The binder covers a mixed surface on a putative nucleotidyltransferase domain protein from Spirochaeta thermophila. A cluster of aspartates lies beside a hydrophobic patch, flanked by an arginine-rich helix that runs into a nonpolar loop.

Target sequence: MHGKGRRSFPFDSGGAIPEDEVKPLIGKLIREHLGENGLHPERILLFGSRARGDSSKGSDWDILVIVRERLSIQEKRRISRELRRVFAGKLIPVDILVKTAEELPSYESLPGSITREALHRGVPL

Starting binder sequence: QEVSAIRKVASFETETYTTPTFEVRLAGLTFIVEVIRAKDGSGREVFRVTLADDASPSDEEESEYLEDLRFYLRYRIIREIRRLLRQ

Here is the predicted structure of the unmutated complex.
Amino acid sequence: MHGKGRRSFPFDSGGAIPEDEVKPLIGKLIREHLGENGLHPERILLFGSRARGDSSKGSDWDILVIVRERLSIQEKRRISRELRRVFAGKLIPVDILVKTAEELPSYESLPGSITREALHRGVPL
Amino acid sequence: QEVSAIRKVASFETETYTTPTFEVRLAGLTFIVEVIRAKDGSGREVFRVTLADDASPSDEEESEYLEDLRFYLRYRIIREIRRLLRQ
């Protein structure tokens, strides 16, 4: 467990952070940002190659964030942009989809949907 | 479905990284691509691909479709930007 400082950032250390330390950091930073906006995550899921274990060194961390609150389209886009900027500033290659809990049932019947894939194959953070 | 235009639209710089930003046309859509590049010699870089604001979804279903499309297309866009930057 790394209890030093507020955050351990890969770029600031001058070297790469181990992958097993990156996942908890992603979850932590997402929860902090959502909390600052009065939002409550129902689920945070890692999917894609990082979840399957077949990623390459430069692969994105593909994240699905599901919040409990209803959000307008503009609010979802804003939160998504803000979260992506948090990680871009830290040189962590994260791409994020933000969804609300109320819309999840509509994706369960859509084979090929990225959201459905993440719901079925995603790993909780 | 080929990238039809790429142009640099901004750049920002700090002591530790640069962020050249590009506008990319693909599939009739415009994307904004931020490239964050470390200045420490590591070669590390991160790409952020977003839909430009000229996409005006008419409802929630179209908005979600456009986000999925962005997600599918982002690696094609990143590949083309990398090719441009290596030339």

The binder lays a helix across the aspartates and the patch, while its strands reach the nonpolar loop. All structures and binding outcomes here are computational predictions, not experimental measurements. Each step alters the running best, initially the starting design, and is compared with it.

The first step puts methionine in place of Ala52, in a binder loop, and phenylalanine in place of Arg74, on the helix. The variant is expected to be a much weaker binder, and its position on the target is uncertain. Ala52 only grazes target Arg77, but Arg74 forms salt bridges with target Asp60, Asp62 and Asp95. Leaving those carboxylates without this positive partner is the likelier cause.

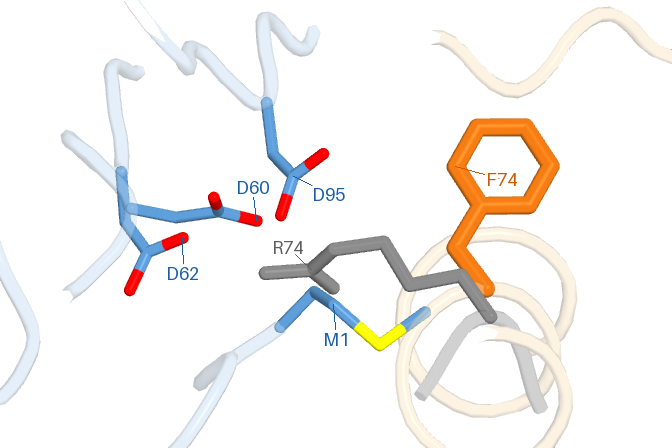
Phenylalanine in place of Arg74 near target Asp60, Asp62 and Asp95, with the old side chain gray, the new one orange and target residues blue. Dashes in these pictures mark polar contacts in a single prediction; the text counts only contacts that most of the models share.

Serine in place of Phe71 comes next, with lysine in place of Arg74. This pair is predicted to bind far more weakly, with no reliable placement. The binder's Phe71 rests against target Phe47, Asp62, Asp95, Leu97 and Ile114, a space that small, polar serine could hardly fill. Lysine keeps the positive charge, so suspicion falls mainly on the missing ring.

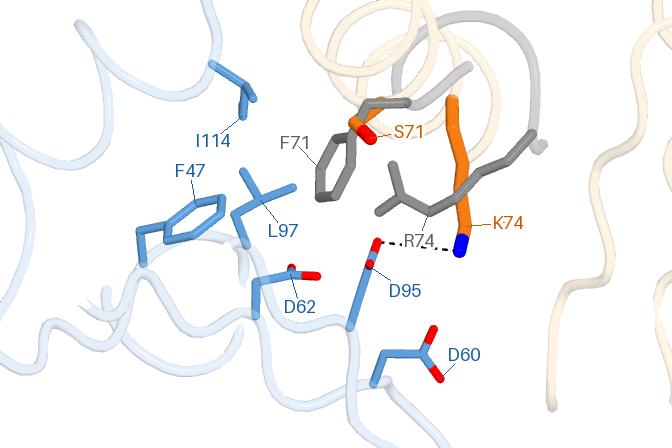
Serine in place of Phe71 and lysine in place of Arg74, with target Phe47, Asp60, Asp62, Asp95, Leu97 and Ile114.

Tryptophan in place of both Thr16 and Arg44, in the binder's loops, is computed to be unfavorable, and the docking is doubtful. Thr16 touches target Phe11, while Arg44 brushes target Phe11, Gly15 and Leu91. The large rings may crowd this edge, but the contacts do not settle the cause.

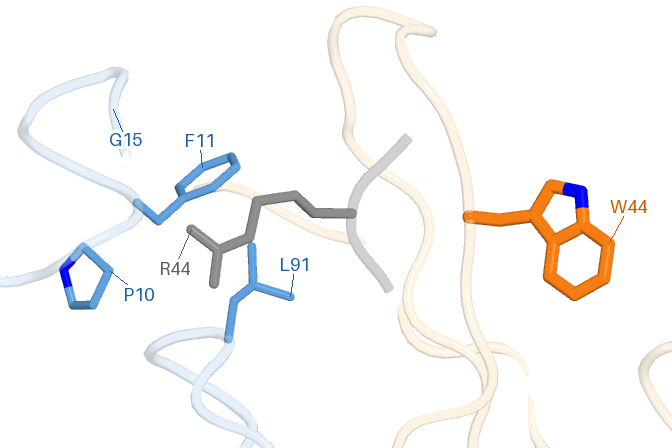
Tryptophan in place of Arg44, overlaid on the earlier pose, with target Pro10, Phe11, Gly15 and Leu91.

With asparagine in place of Arg48, on a strand, and lysine in place of Arg74, the design is predicted to bind much more tightly. It becomes the running best. Lys74 keeps the salt bridges to the target's aspartates. Asn48 gives up arginine's bridge to target Asp60 and its contacts with Ala88, Pro93 and Val94, but still lies against target Arg84. Removing a long cation from beside that arginine may ease repulsion, although neither change can be credited alone. The binder's Glu64 and Asp68 also gain hydrogen bonds to the backbone of target Thr115 and Ile114, respectively.

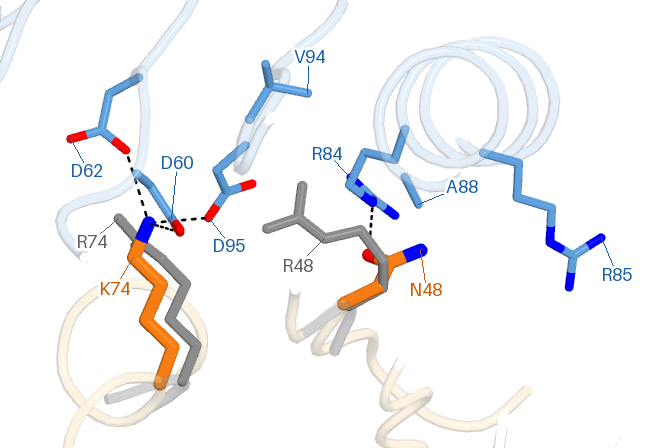
Asparagine in place of Arg48 and lysine in place of Arg74, with target Asp60, Asp62, Arg84, Ala88, Val94 and Asp95.

The following step introduces tyrosine in place of Ile36, on a strand, and arginine in place of Tyr65, on the helix. The result is expected to be a stronger binder, and both changes are carried forward. Ile36 contacts target Ala88 and Leu91, whereas Tyr36 covers Ala88 and Gly89, where minimal side chains plausibly leave room for a flat ring. The binder's Glu67 and Phe71 pick up contact with target Leu97. Position 65 has no steady partner before or after, though an indirect contribution is possible.

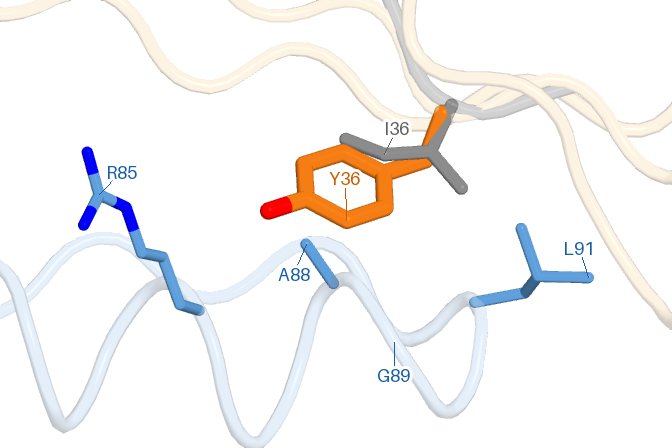
Tyrosine in place of Ile36, with target Arg85, Ala88, Gly89 and Leu91.

Leucine in place of Ser63 and arginine in place of Tyr72, both on the helix, leave predicted binding about the same and are not kept. Leucine meets target Ile73 as serine does, and neither residue at binder position 72 holds a lasting contact.

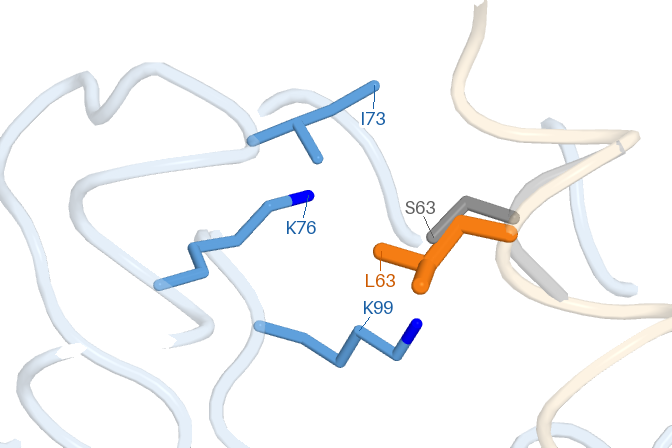
Leucine in place of Ser63, with target Ile73, Lys76 and Lys99.

Methionine in place of Gly43, in a loop, together with alanine in place of Arg86, at the helix's end, is computed to be neutral. Neither position engages the target steadily. The binder's Arg44 gains a hydrogen bond to the backbone of target Gly15, but the running best stands.

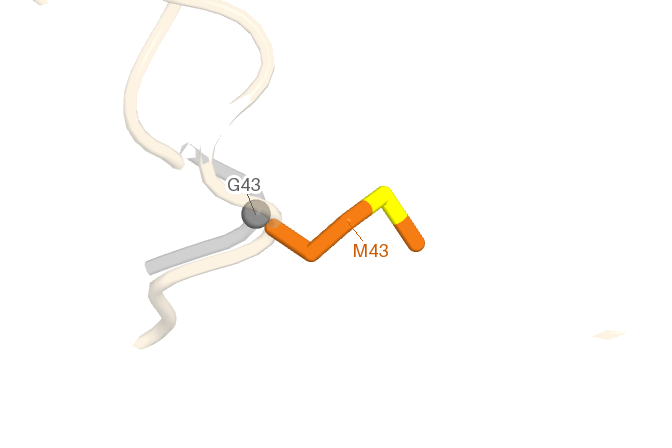
Methionine in place of Gly43, with no target residue near enough to draw.

Leucine in place of Ser63 returns, now with lysine in place of Ile78 on the same helix. Expected binding hardly moves, and the pair is dropped. Leu63 touches target Arg77 as well as Ile73, and Lys78, unlike the isoleucine, reaches target Asp60 to form a salt bridge. That carboxylate already pairs with the binder's Lys74, which may explain why another partner adds little.

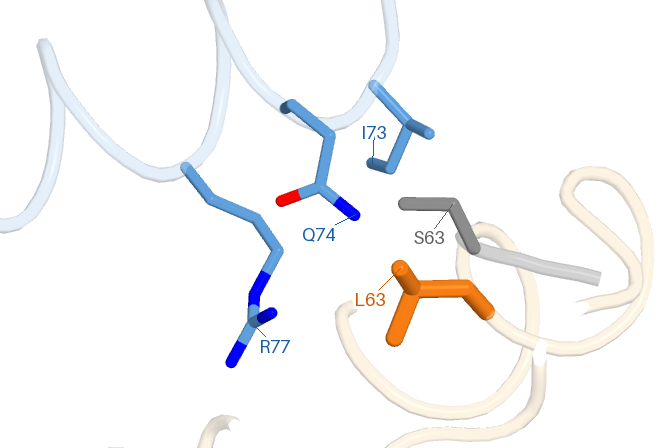
Leucine in place of Ser63, with the old binder overlaid on the new pose, near target Ile73, Gln74 and Arg77.

A variant with glutamine in place of Pro57, in a loop, and tryptophan in place of Arg65 is predicted to bind more weakly. Proline nestles against target Ile73 and Arg77, while glutamine holds neither, and position 65 still has no partner. The binder shifts, breaking the hydrogen bond from its Ala55 backbone to target Arg77 and the salt bridge from its Glu60 to target Lys76. Proline's rigid ring may help shape this loop.

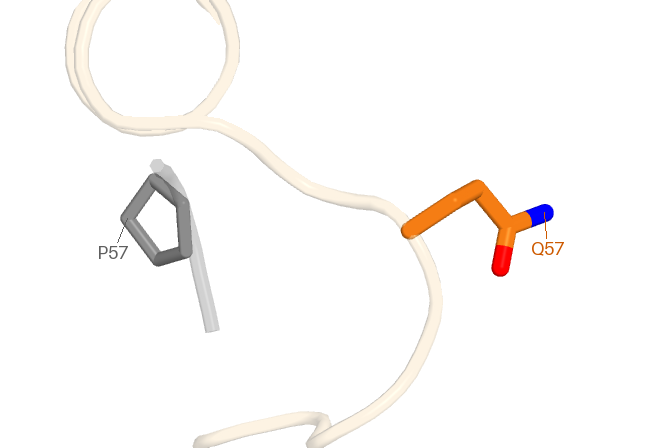
Glutamine in place of Pro57, with the old binder overlaid on the new pose and no target residue near enough to draw.

Little difference is predicted for serine in place of Asp59, in that loop, combined with arginine in place of Tyr72. Aspartate and serine alike only skim target Ile73, and binder position 72 stays unengaged. Neither change is retained.

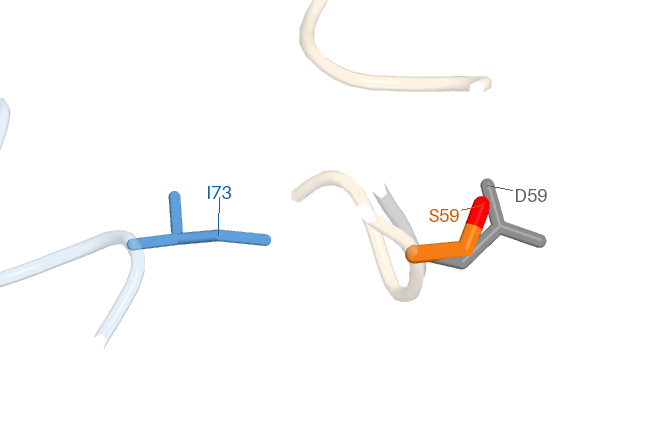
Serine in place of Asp59, beside target Ile73.

Next are tryptophan in place of Val46, on a strand, and aspartate in place of Ala55, in a loop. The design is expected to bind about as well as the running best, which it does not replace. Tryptophan keeps valine's contacts with target Ala88, Leu91 and Pro93 but loses Ile92. Asp55 lacks the backbone hydrogen bond to target Arg77. Gains elsewhere, including a salt bridge from binder Glu34 to target Arg84, may offset these losses.

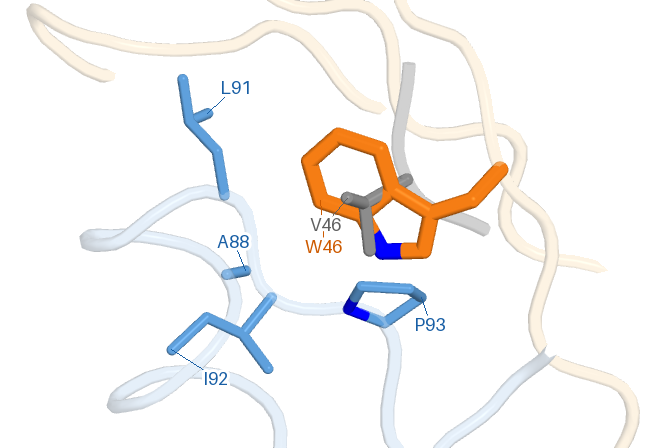
Tryptophan in place of Val46, with target Ala88, Leu91, Ile92 and Pro93.

Methionine in place of Arg44 and tyrosine in place of Phe71 are computed to be strongly unfavorable together. Met44 loses arginine's contact with target Leu91. Tyr71 hydrogen-bonds to target Asp95 and still touches Phe47 and Ile114, but leaves Asp62 and Leu97, and the whole binder moves. The added hydroxyl may pull the ring out of a close fit, though the loop change could share the blame.

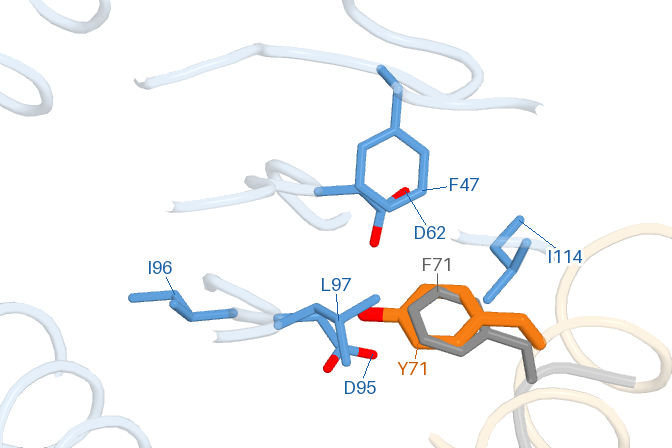
Tyrosine in place of Phe71, with target Phe47, Asp62, Asp95, Ile96, Leu97 and Ile114.

For aspartate in place of Leu51, on a strand, and tryptophan in place of Ala55, predicted binding is essentially unchanged, so the running best stays. Asp51 turns a glancing contact with target Arg77 into a salt bridge, and Trp55 preserves the backbone hydrogen bond to it. The new ion pair may barely repay the cost of displacing water.

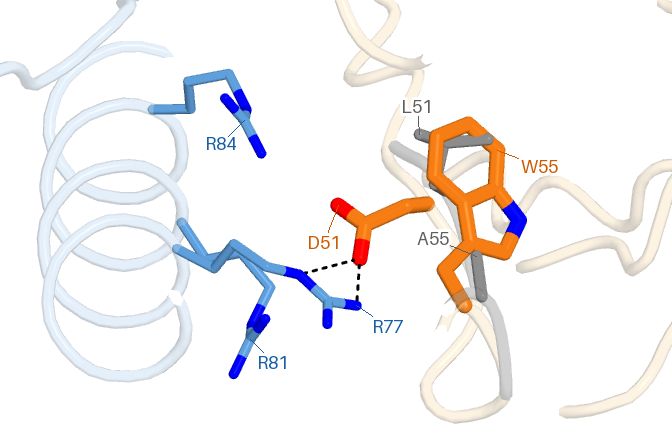
Aspartate in place of Leu51 and tryptophan in place of Ala55, with target Arg77, Arg81 and Arg84.

Tyrosine in place of Asn48, with arginine in place of Tyr75 on the helix, is expected to give a far weaker binder, whose placement cannot be trusted. In the running best, Asn48 hydrogen-bonds to the backbone of target Arg84, and Tyr75 to that of target Asp60. Both bonds are at risk, and a ring may be too bulky at binder position 48.

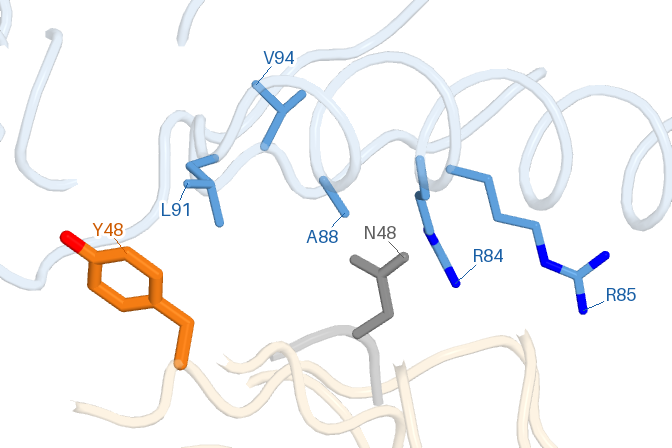
Tyrosine in place of Asn48, overlaid on the earlier pose, with target Arg84, Arg85, Ala88, Leu91 and Val94.

On the helix, methionine in place of Glu67 and asparagine in place of Arg70 produce a design predicted to bind much more weakly. Glu67 leans on target Leu97, and Arg70 pairs with target Asp95 despite the nearby positive charge of target Arg84. Neither replacement keeps a steady contact, and the binder slips into another position. The lost salt bridge probably matters, but its effect is not isolated.

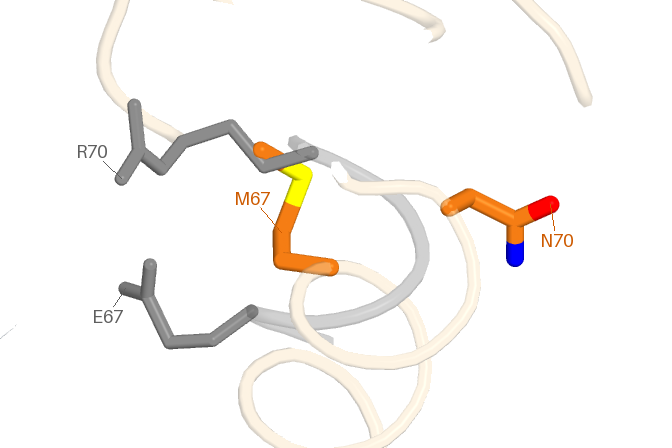
Methionine in place of Glu67 and asparagine in place of Arg70, with the old binder overlaid on the new pose and no target residue near enough to draw.

Leucine in place of Tyr36, alongside histidine in place of Tyr75, is computed to be unfavorable. Leucine retains target Ala88 but not Gly89, which the binder's Tyr17 also loses. The shorter histidine scarcely reaches target Asp60 and lacks tyrosine's hydrogen bond to its backbone. Either loss could account for the decline.

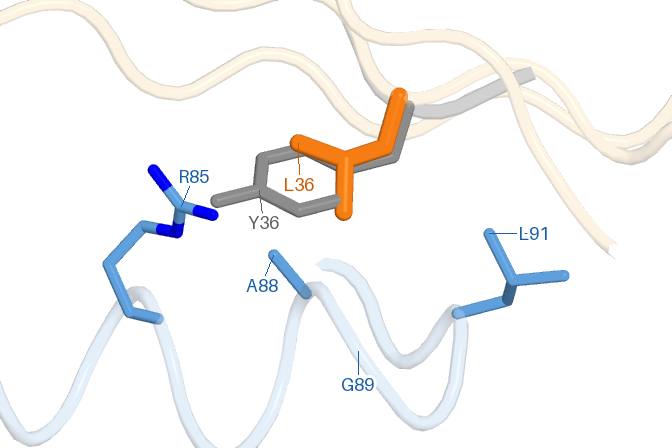
Leucine in place of Tyr36, with target Arg85, Ala88, Gly89 and Leu91.

The best design overall carries Tyr36, Asn48, Arg65 and Lys74. It is predicted to bind much more tightly than the starting design, with a confidently modelled interface.

Final binder sequence: QEVSAIRKVASFETETYTTPTFEVRLAGLTFIVEVYRAKDGSGREVFNVTLADDASPSDEEESERLEDLRFYLKYRIIREIRRLLRQ

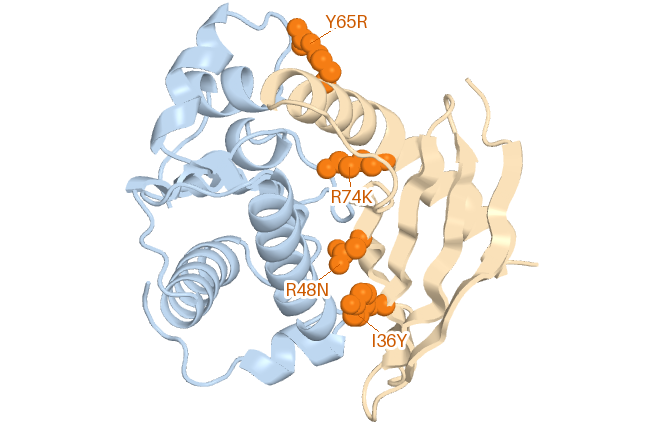
The final complex, with the target pale blue, the binder pale orange and side chains that differ from the start as orange spheres.

The predictions favor a binder that meets the target's Asp60, Asp62 and Asp95 with positive side chains, here Lys74 and Arg70, and fills the patch of target Phe47, Leu97 and Ile114 with phenylalanine at position 71. Around this core they favor a compact, neutral residue at 48 beside target Arg84, tyrosine at 36 over target Ala88 and Gly89, and tyrosine at 75 to reach the target's Asp60 backbone. Supporting contacts come from a nonpolar residue at 46 on target Leu91 and Pro93, Pro57 against target Ile73, and Glu64 and Asp68 bonding to the backbone around target Ile114.

Since the changes come in pairs, these individual preferences remain inferences. The models discourage removing the charge at binder positions 70 or 74, shrinking the ring at 71 or giving it a hydroxyl, and adding bulky rings at 16, 44 or 48. Extra salt bridges at the margins bring no clear predicted gain.